Side-chain swaps in a nanobody against an Algoriphagus putative endonuclease

The target was a putative endonuclease from Algoriphagus, or possibly one domain of it. The site lay across its C-terminal helices and a neighbouring strand.

Target sequence: MAALYVLFSEKLNKYYVGACTNLERRLYEHDIGHSKFTSTGIPWILVYQETFDDLQAAKRRESQIKKMKSRKYIEVLISSVQ

Starting nanobody (VHH): QVQLVESGGGLVQPGGSLRLSCAASGRLEDIPQVNWVRQPPGKGLEWVSGIIIKNLNIVYADSVEGRFTIIRDNDKKMVYLQMTSLKTEDTAVYYCAKDNPNGRGLPGGATSEGQGTQVTVSS

Backbone model:
């Protein structure tokens, strides 16, 4: 089991896209500042996720989303599940 | 599983207009959104526009806002991209897609069943 996930920082007004095998542990690591790319934006709110059979599938999805380089696209994803 | 296939590309002059079609294999109401994405020559995939089917919210990339319009026709199972005031920078292969959470198919979740439709804006 793996996940593609999207976090939002109200402090930075920014989204972060990641992929992992244990989402609860990964979210905890973000919250306590153990991630280089997200430590300045704590607290982060989980706003979107997708579940995958394995990490490689989740990482392919992460790459797809990041290659769009579009905040508006990320917001469309978030809104489509609400 | 609803599948999407795009068509309607062509050669137009700068300032011209063109309407792309996205044909769905089933009801549009059964998918959360439809996105238009494009791939300019020698470049990566670029998101153009999307419609959230549930609430009809439509969002455009800044580069096309004011020039492109999404039109939905649930009865015909079609989504259209009406393009006007076309520029040479709009030259690309265009795809319509829903998200593909399994990551199969084209980058950016652009898993259309078609090969894309070429739009060329040239004098």
């Amino acid at each position: 089991m793996a996940a593609l996930y999207v976090l939002f920082s109200e402090k930075l007004n920014k989204y972060y896209v990641g992929a992992c095998t244990n989402l609860e542990r990964r979210l905890y690591e973000h919250d306590i500042g153990h991630s280089k790319f997200t430590s300045t934006g704590i607290p982060w709110i989980l706003v979107y996720q997708e579940t995958f059979d394995d990490l490689q599938a989740a990482k392919r999805r992460e790459s797809q989303i990041k290659k769009m380089k579009s905040r508006k696209y990320i917001e469309v994803l978030i809104s489509s599940v609400q | 599983q609803v599948q999407l296939v795009e068509s309607g590309g062509g050669l137009v002059q700068p300032g011209g207009s063109l309407r792309l079609s996205c044909a769905a294999s089933g009801r549009l109401e059964d998918i959360p959104q439809v996105n238009w994405v494009r791939q300019p020559p020698g470049k990566g995939l670029e998101w153009v526009s999307g419609i959230i089917i549930k609430n009809l919210n439509i969002v455009y990339a800044d580069s096309v806002e004011g020039r492109f319009t999404i039109i939905r026709d649930n009865d015909k199972k079609m989504v259209y991209l009406q393009m006007t005031s076309l520029k040479t920078e709009d030259t690309a292969v265009y795809y319509c897609a829903k998200d593909n959470p399994n990551g199969r198919g084209l980058p950016g979740g652009a898993t259309s069943e078609g090969q894309g439709t070429q739009v060329t804006v040239s004098s």

Nothing here was measured: all structures and binding effects were computed predictions. Residues are numbered sequentially along each chain, without an antibody numbering scheme. Every swap was in the nanobody, and each variant was made from and compared with the current lead, the best design up to that point.

1. The first variant swapped A to M at position 110. The starting design could not be placed reliably on the target, so alanine's contacts were unknown. The predicted effect was positive, and this became the current lead. M110 made a backbone hydrogen bond to target Q64 and rested against Q64 and M68, suggesting that its long, flexible side chain reached surface that alanine could not.

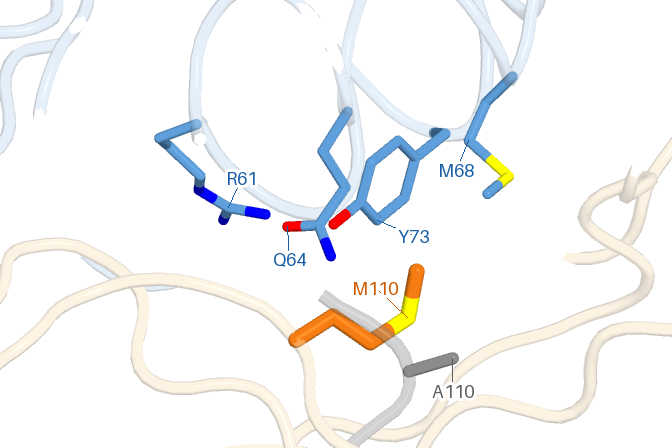
A to M at position 110 near target R61, Q64, M68 and Y73, with the old side chain gray, the new one orange and target residues blue. In every panel, a dashed line is a polar contact in that particular model; only those that persist from model to model count as bonds in the text.

2. Q to I at position 33 replaced a glutamine lying against target V76. The predicted effect was strongly positive, and the swap was carried forward. Isoleucine touched target V76, L77 and S80, probably suiting this largely nonpolar helix face better than an amide did. Binder W47 also gained contact with target V76, and binder Y60 a backbone hydrogen bond to target K72.

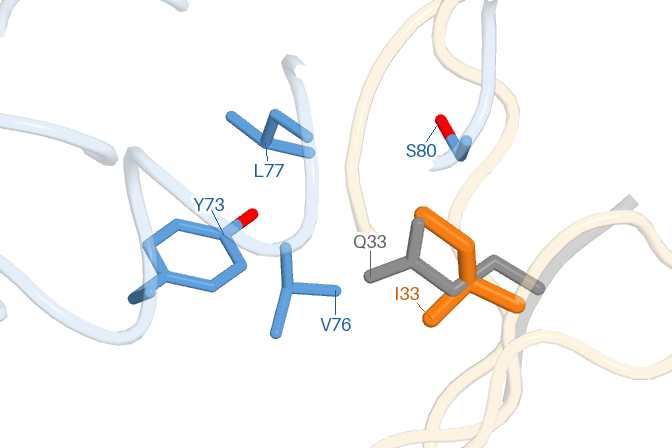
Q to I at position 33, with target Y73, V76, L77 and S80.

3. N to K at position 57 changed a residue that only grazed target S79. The predicted effect was neutral, so the current lead stood. Lysine hydrogen-bonded to S79, but such a bond may gain little when it merely replaces bonds to water.

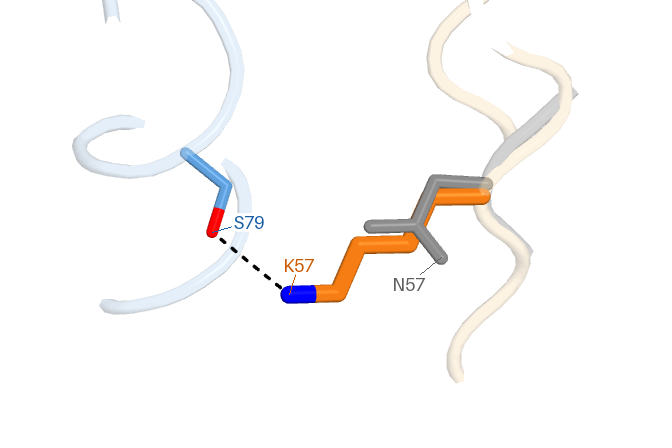
N to K at position 57, with target S79.

4. I to F at position 52 altered a side chain nestled against target V76, S79 and S80. A strongly negative predicted effect ruled it out. Phenylalanine touched the same residues, but binder D99 now sat near the like-charged target E50. The bulkier ring may have shifted the nanobody into a less favorable position.

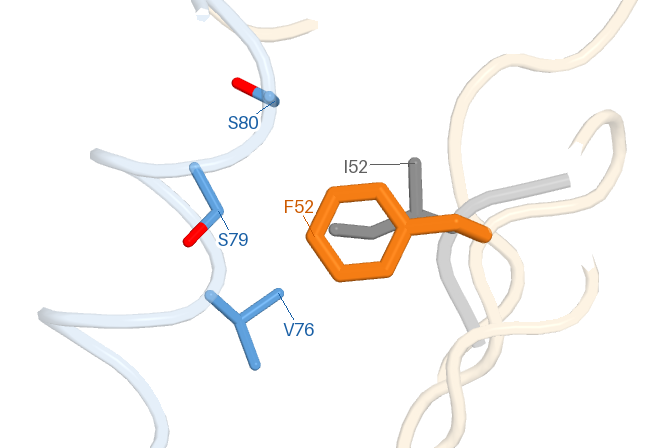
I to F at position 52, with target V76, S79 and S80.

5. This variant combined N to K at position 57, G to V at position 103 and L to G at position 106. N57 had brushed target S79, while the others had no lasting contact. The predicted effect was positive, and all three swaps entered the current lead. K57 hydrogen-bonded to target S79, V103 met target V81, and G106 skimmed target T51. Binder N102 gained contact with target F52 and hydrogen bonds to T51, including a backbone-to-backbone bond. The loop may have settled against the target strand, though no single swap could be credited.

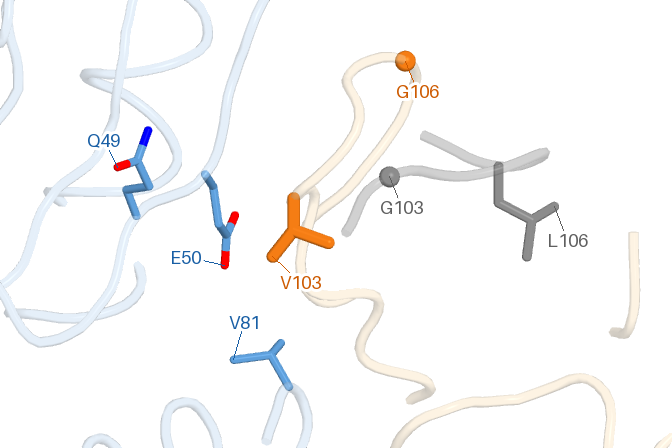
G to V at position 103 and L to G at position 106, with target Q49, E50 and V81 and the old binder overlaid on the new pose.

6. M to L at position 110 replaced the methionine lying on target Q64 and M68. The predicted effect was negative, and methionine stayed. Leucine kept the Q64 contacts but lost M68, perhaps because it is shorter and branched. Binder N102 also lost its backbone pairing with target T51 and its contact with F52.

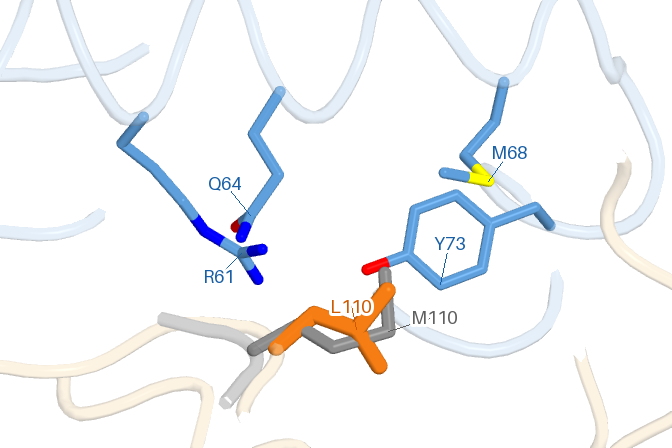
M to L at position 110, with target R61, Q64, M68 and Y73.

7. Next came V to G at position 103, G to A at position 108 and M to L at position 110. V103 had touched target V81, G108 nothing consistently, and M110 target Q64 and M68. The set had a negative predicted effect and was dropped. A108 grazed target F52, but G103 and binder P101 lacked the V81 contact, L110 missed M68, and binder N102 lost its backbone pairing with target T51. Leucine had been unfavorable alone, so the other swaps' share was unclear.

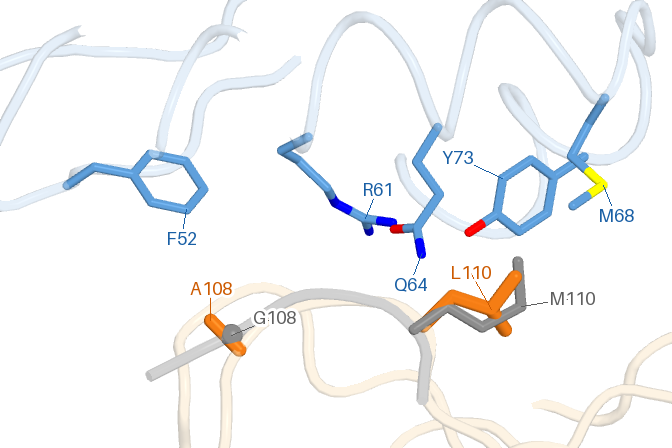
M to L at position 110 and G to A at position 108, with target F52, Q64 and M68.

8. K to R at position 54 exchanged a lysine hydrogen-bonded to the backbone of target S80. The prediction was essentially unchanged, and lysine was retained. Arginine bonded to the backbones of target S79, S80 and Q82, but extra bonds at a possibly mobile chain end may be worth little.

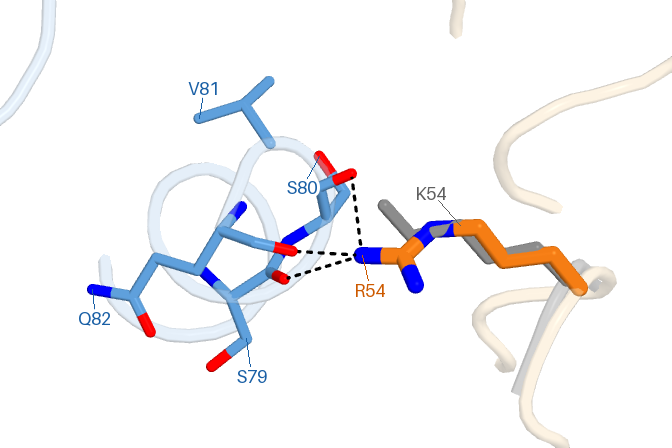
K to R at position 54, with target S79, S80, V81 and Q82.

9. I to T at position 52 came with K to R at position 54 and I to K at position 58. I52 had covered target V76, S79 and S80, K54 had bonded to S80, and I58 had no stable partner. The predicted effect was negative, leaving the current lead in place. T52 lost V76, R54 bonded to the backbone of target Q82, and K58 stayed free. Binder N55 gained a bond to S79 while binder K57 lost its own. Reduced nonpolar contact at position 52 was a plausible but unisolated cause.

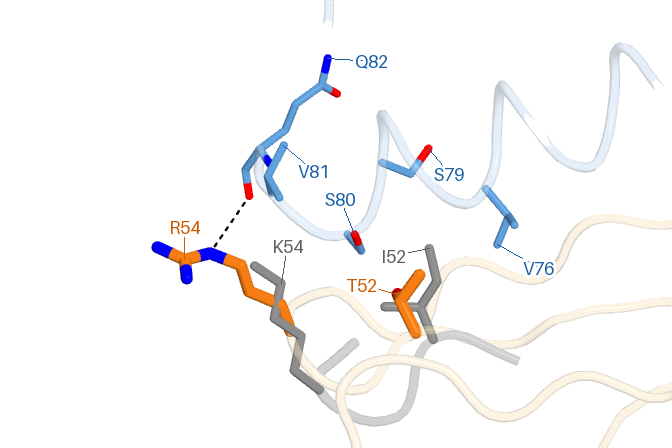
I to T at position 52 and K to R at position 54, with target V76, S79, S80 and Q82.

10. N to V at position 35 changed a residue in marginal contact with target Y73. The predicted effect was strongly negative, so asparagine remained. Valine made no steady contact, binder M110 picked up Y73, and binder N102 lost target F52. These small shifts did not explain so large an effect.

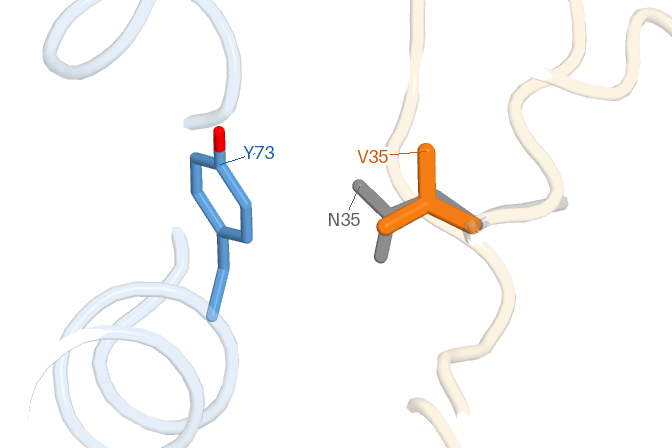
N to V at position 35, with target Y73.

11. D to F at position 99 replaced an aspartate that formed a salt bridge with target R61 and both touched and hydrogen-bonded to target Y73. With a strongly negative predicted effect, the variant was discarded. It had no reliable placement on the target. Phenylalanine can supply neither the charge nor the hydrogen bond, and its bulk probably fitted this polar spot poorly.

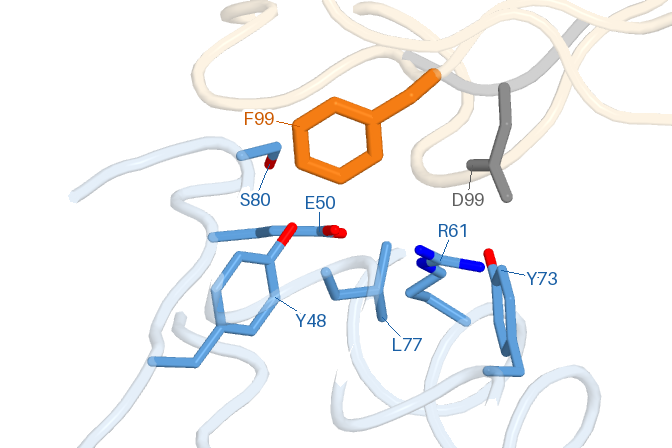
D to F at position 99, with target Y48, E50, R61 and Y73.

12. M to S at position 110 shortened the side chain spanning target Q64 and M68. The predicted effect was negative, and the swap was not kept. Serine held no steady contact and, although binder V37 reached M68, binder N102 lost its bonds to target T51. Position 110 may therefore have helped brace the whole loop.

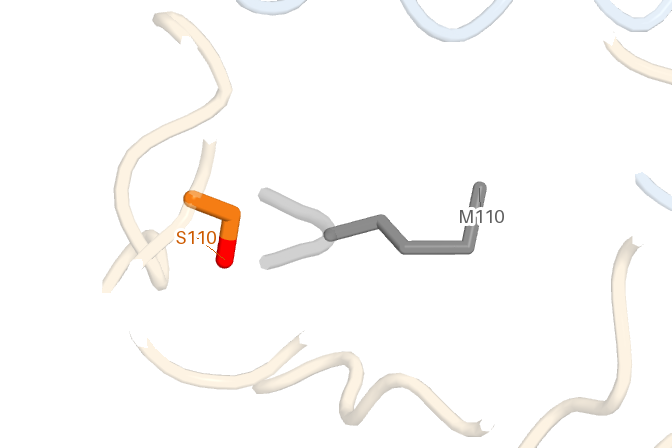
M to S at position 110, with the old binder overlaid on the new pose and no target residue near enough to draw.

13. This variant joined V to Y at position 103, G to L at position 105 and M to Q at position 110. The old residues had met target V81, T51 (faintly), and Q64 and M68, respectively. The predicted effect was strongly negative, and none was adopted. Y103 lay on target Q49, E50 and T51, L105 found no partner, and Q110 hydrogen-bonded to target Q64 and Y73 but missed M68. Binder N102 lost its backbone pairing with T51, suggesting that the swaps together displaced the loop.

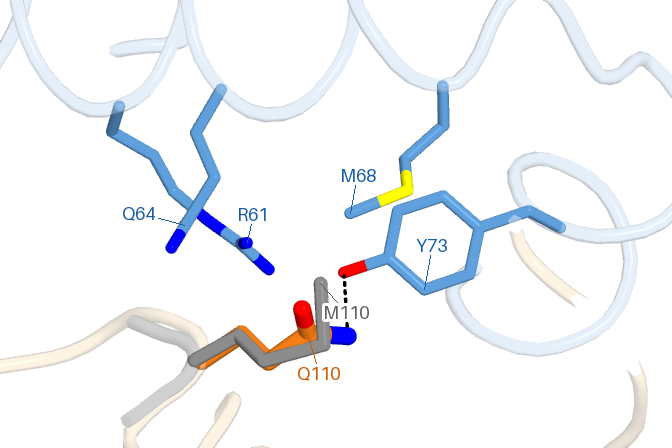
M to Q at position 110, with target R61, Q64, M68 and Y73.

14. N to Y at position 102 replaced the residue that lay against target E50 and F52 and hydrogen-bonded to the T51 backbone. The predicted effect came out negative, so the current lead held. Tyrosine contacted target V81 instead, while binder V103 lost that contact. The ring probably could not fit along the strand as the small amide had.

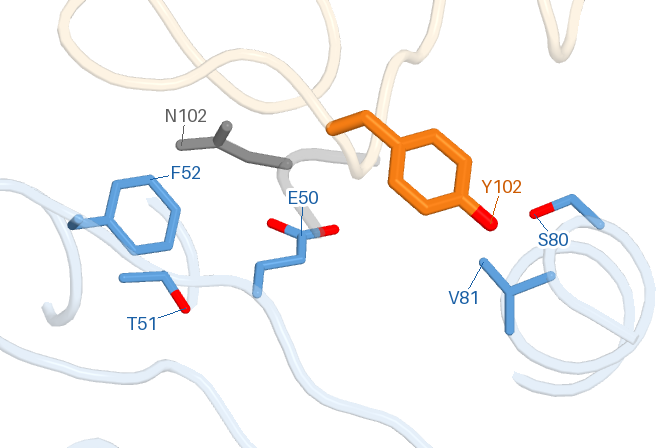
N to Y at position 102, with target E50, T51, F52 and V81.

15. I to Y at position 33 was combined with K to L at position 54 and N to H at position 102. In the current lead, I33 touched target V76 and S80, K54 bonded to S80, and N102 engaged target E50, T51 and F52. The predicted effect was strongly negative, and the set was dropped. No dependable pose emerged, possibly because helix and strand contacts were disturbed at once.

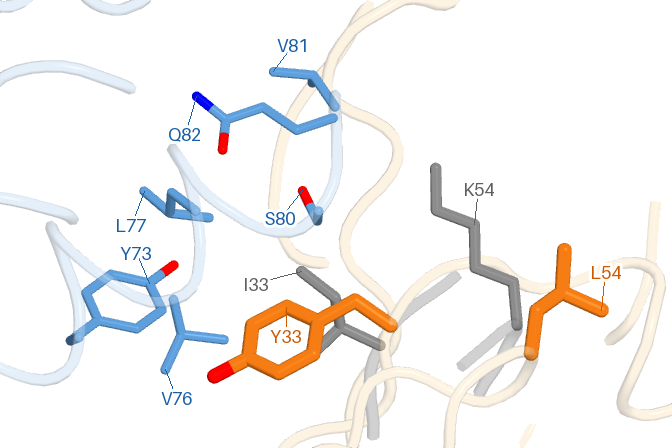
I to Y at position 33 and K to L at position 54, with target V76, L77, S80 and Q82.

16. G to Q at position 105 added a side chain where glycine had skimmed target T51. Its predicted effect was negative, and glycine stayed. Glutamine only brushed target D53, while binder N102 lost target E50 and its bonds to T51. Glycine's backbone freedom may have let the loop turn beside the strand.

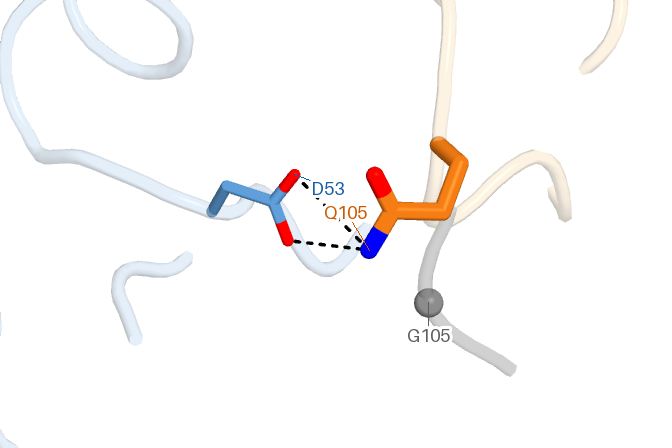
G to Q at position 105, with target D53 and the old binder overlaid on the new pose.

17. P to R at position 101 accompanied G to Q at position 105 and M to G at position 110. P101 had rested on target Y48 and V81, G105 lightly on T51, and M110 on Q64 and M68. The predicted effect was strongly negative, and nothing was carried forward. R101 and G110 had no steady contacts, and Q105 grazed target D53. Binder N102 lost its backbone pairing, and binder D99 approached the like-charged target E50. The loop had probably lost support at both ends.

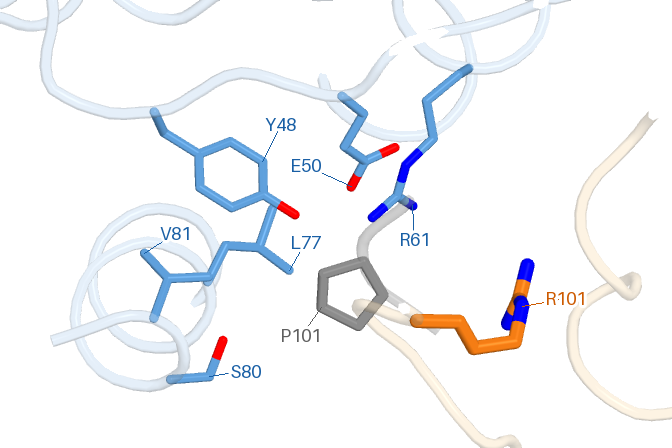
P to R at position 101, with target Y48, E50, R61 and V81.

18. P to V at position 101 came with N to L at position 102 and M to L at position 110. P101 had touched target Y48 and V81, N102 the target strand, and M110 target Q64 and M68. The predicted effect was negative, and the current lead stood. V101 kept only Y48, L102 had no stable contact, and L110 kept only Q64. Nonpolar side chains apparently needed a matching shape as well, though the swaps' shares could not be separated.

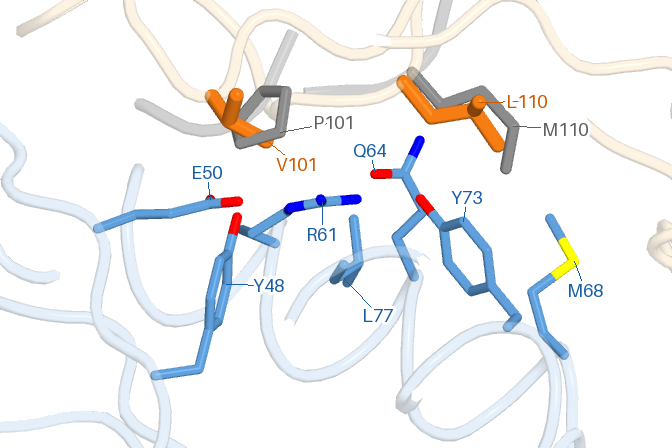
P to V at position 101 and M to L at position 110, with target Y48, Q64 and M68.

The best design overall was variant 5, which differed from the start by I33, K57, V103, G106 and M110. The combined predicted effect was strongly positive, and its interface was modelled with confidence.

Final sequence: QVQLVESGGGLVQPGGSLRLSCAASGRLEDIPIVNWVRQPPGKGLEWVSGIIIKNLKIVYADSVEGRFTIIRDNDKKMVYLQMTSLKTEDTAVYYCAKDNPNVRGGPGGMTSEGQGTQVTVSS

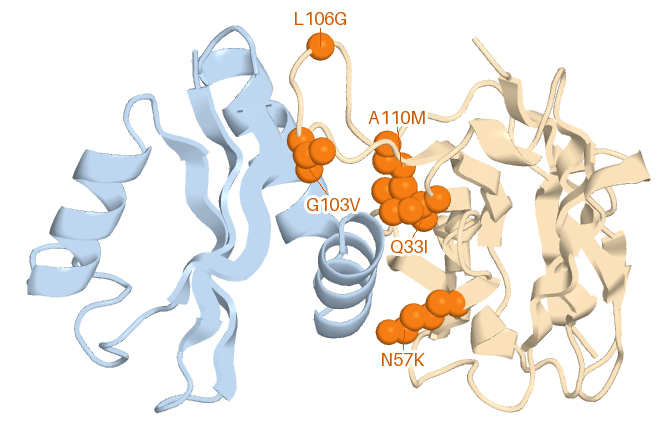
The final complex, with the target pale blue, the binder pale orange and side chains that differ from the start as orange spheres.

On the target's helices, the predictions favored well-fitted nonpolar side chains: isoleucines at binder positions 33 and 52 against target V76 and S80, and methionine at 110 reaching target Q64 and M68. Binder L45, W47 and V59 extended that surface, while binder D62 and E65 formed salt bridges with target K72, although none of these five was varied. The favored polar residues were aspartate at 99, facing target R61 and Y73, and asparagine at 102, along the target strand. Around them, the preferred loop had P101 and V103 on target V81 and glycine at 105.

The predictions argued against aromatic bulk at binder positions 52, 99 and 102, shorter or more polar side chains at 110, large ones at 105, and valine in place of N35. Extra hydrogen bonds from positions 54 or 57 brought no predicted gain on their own.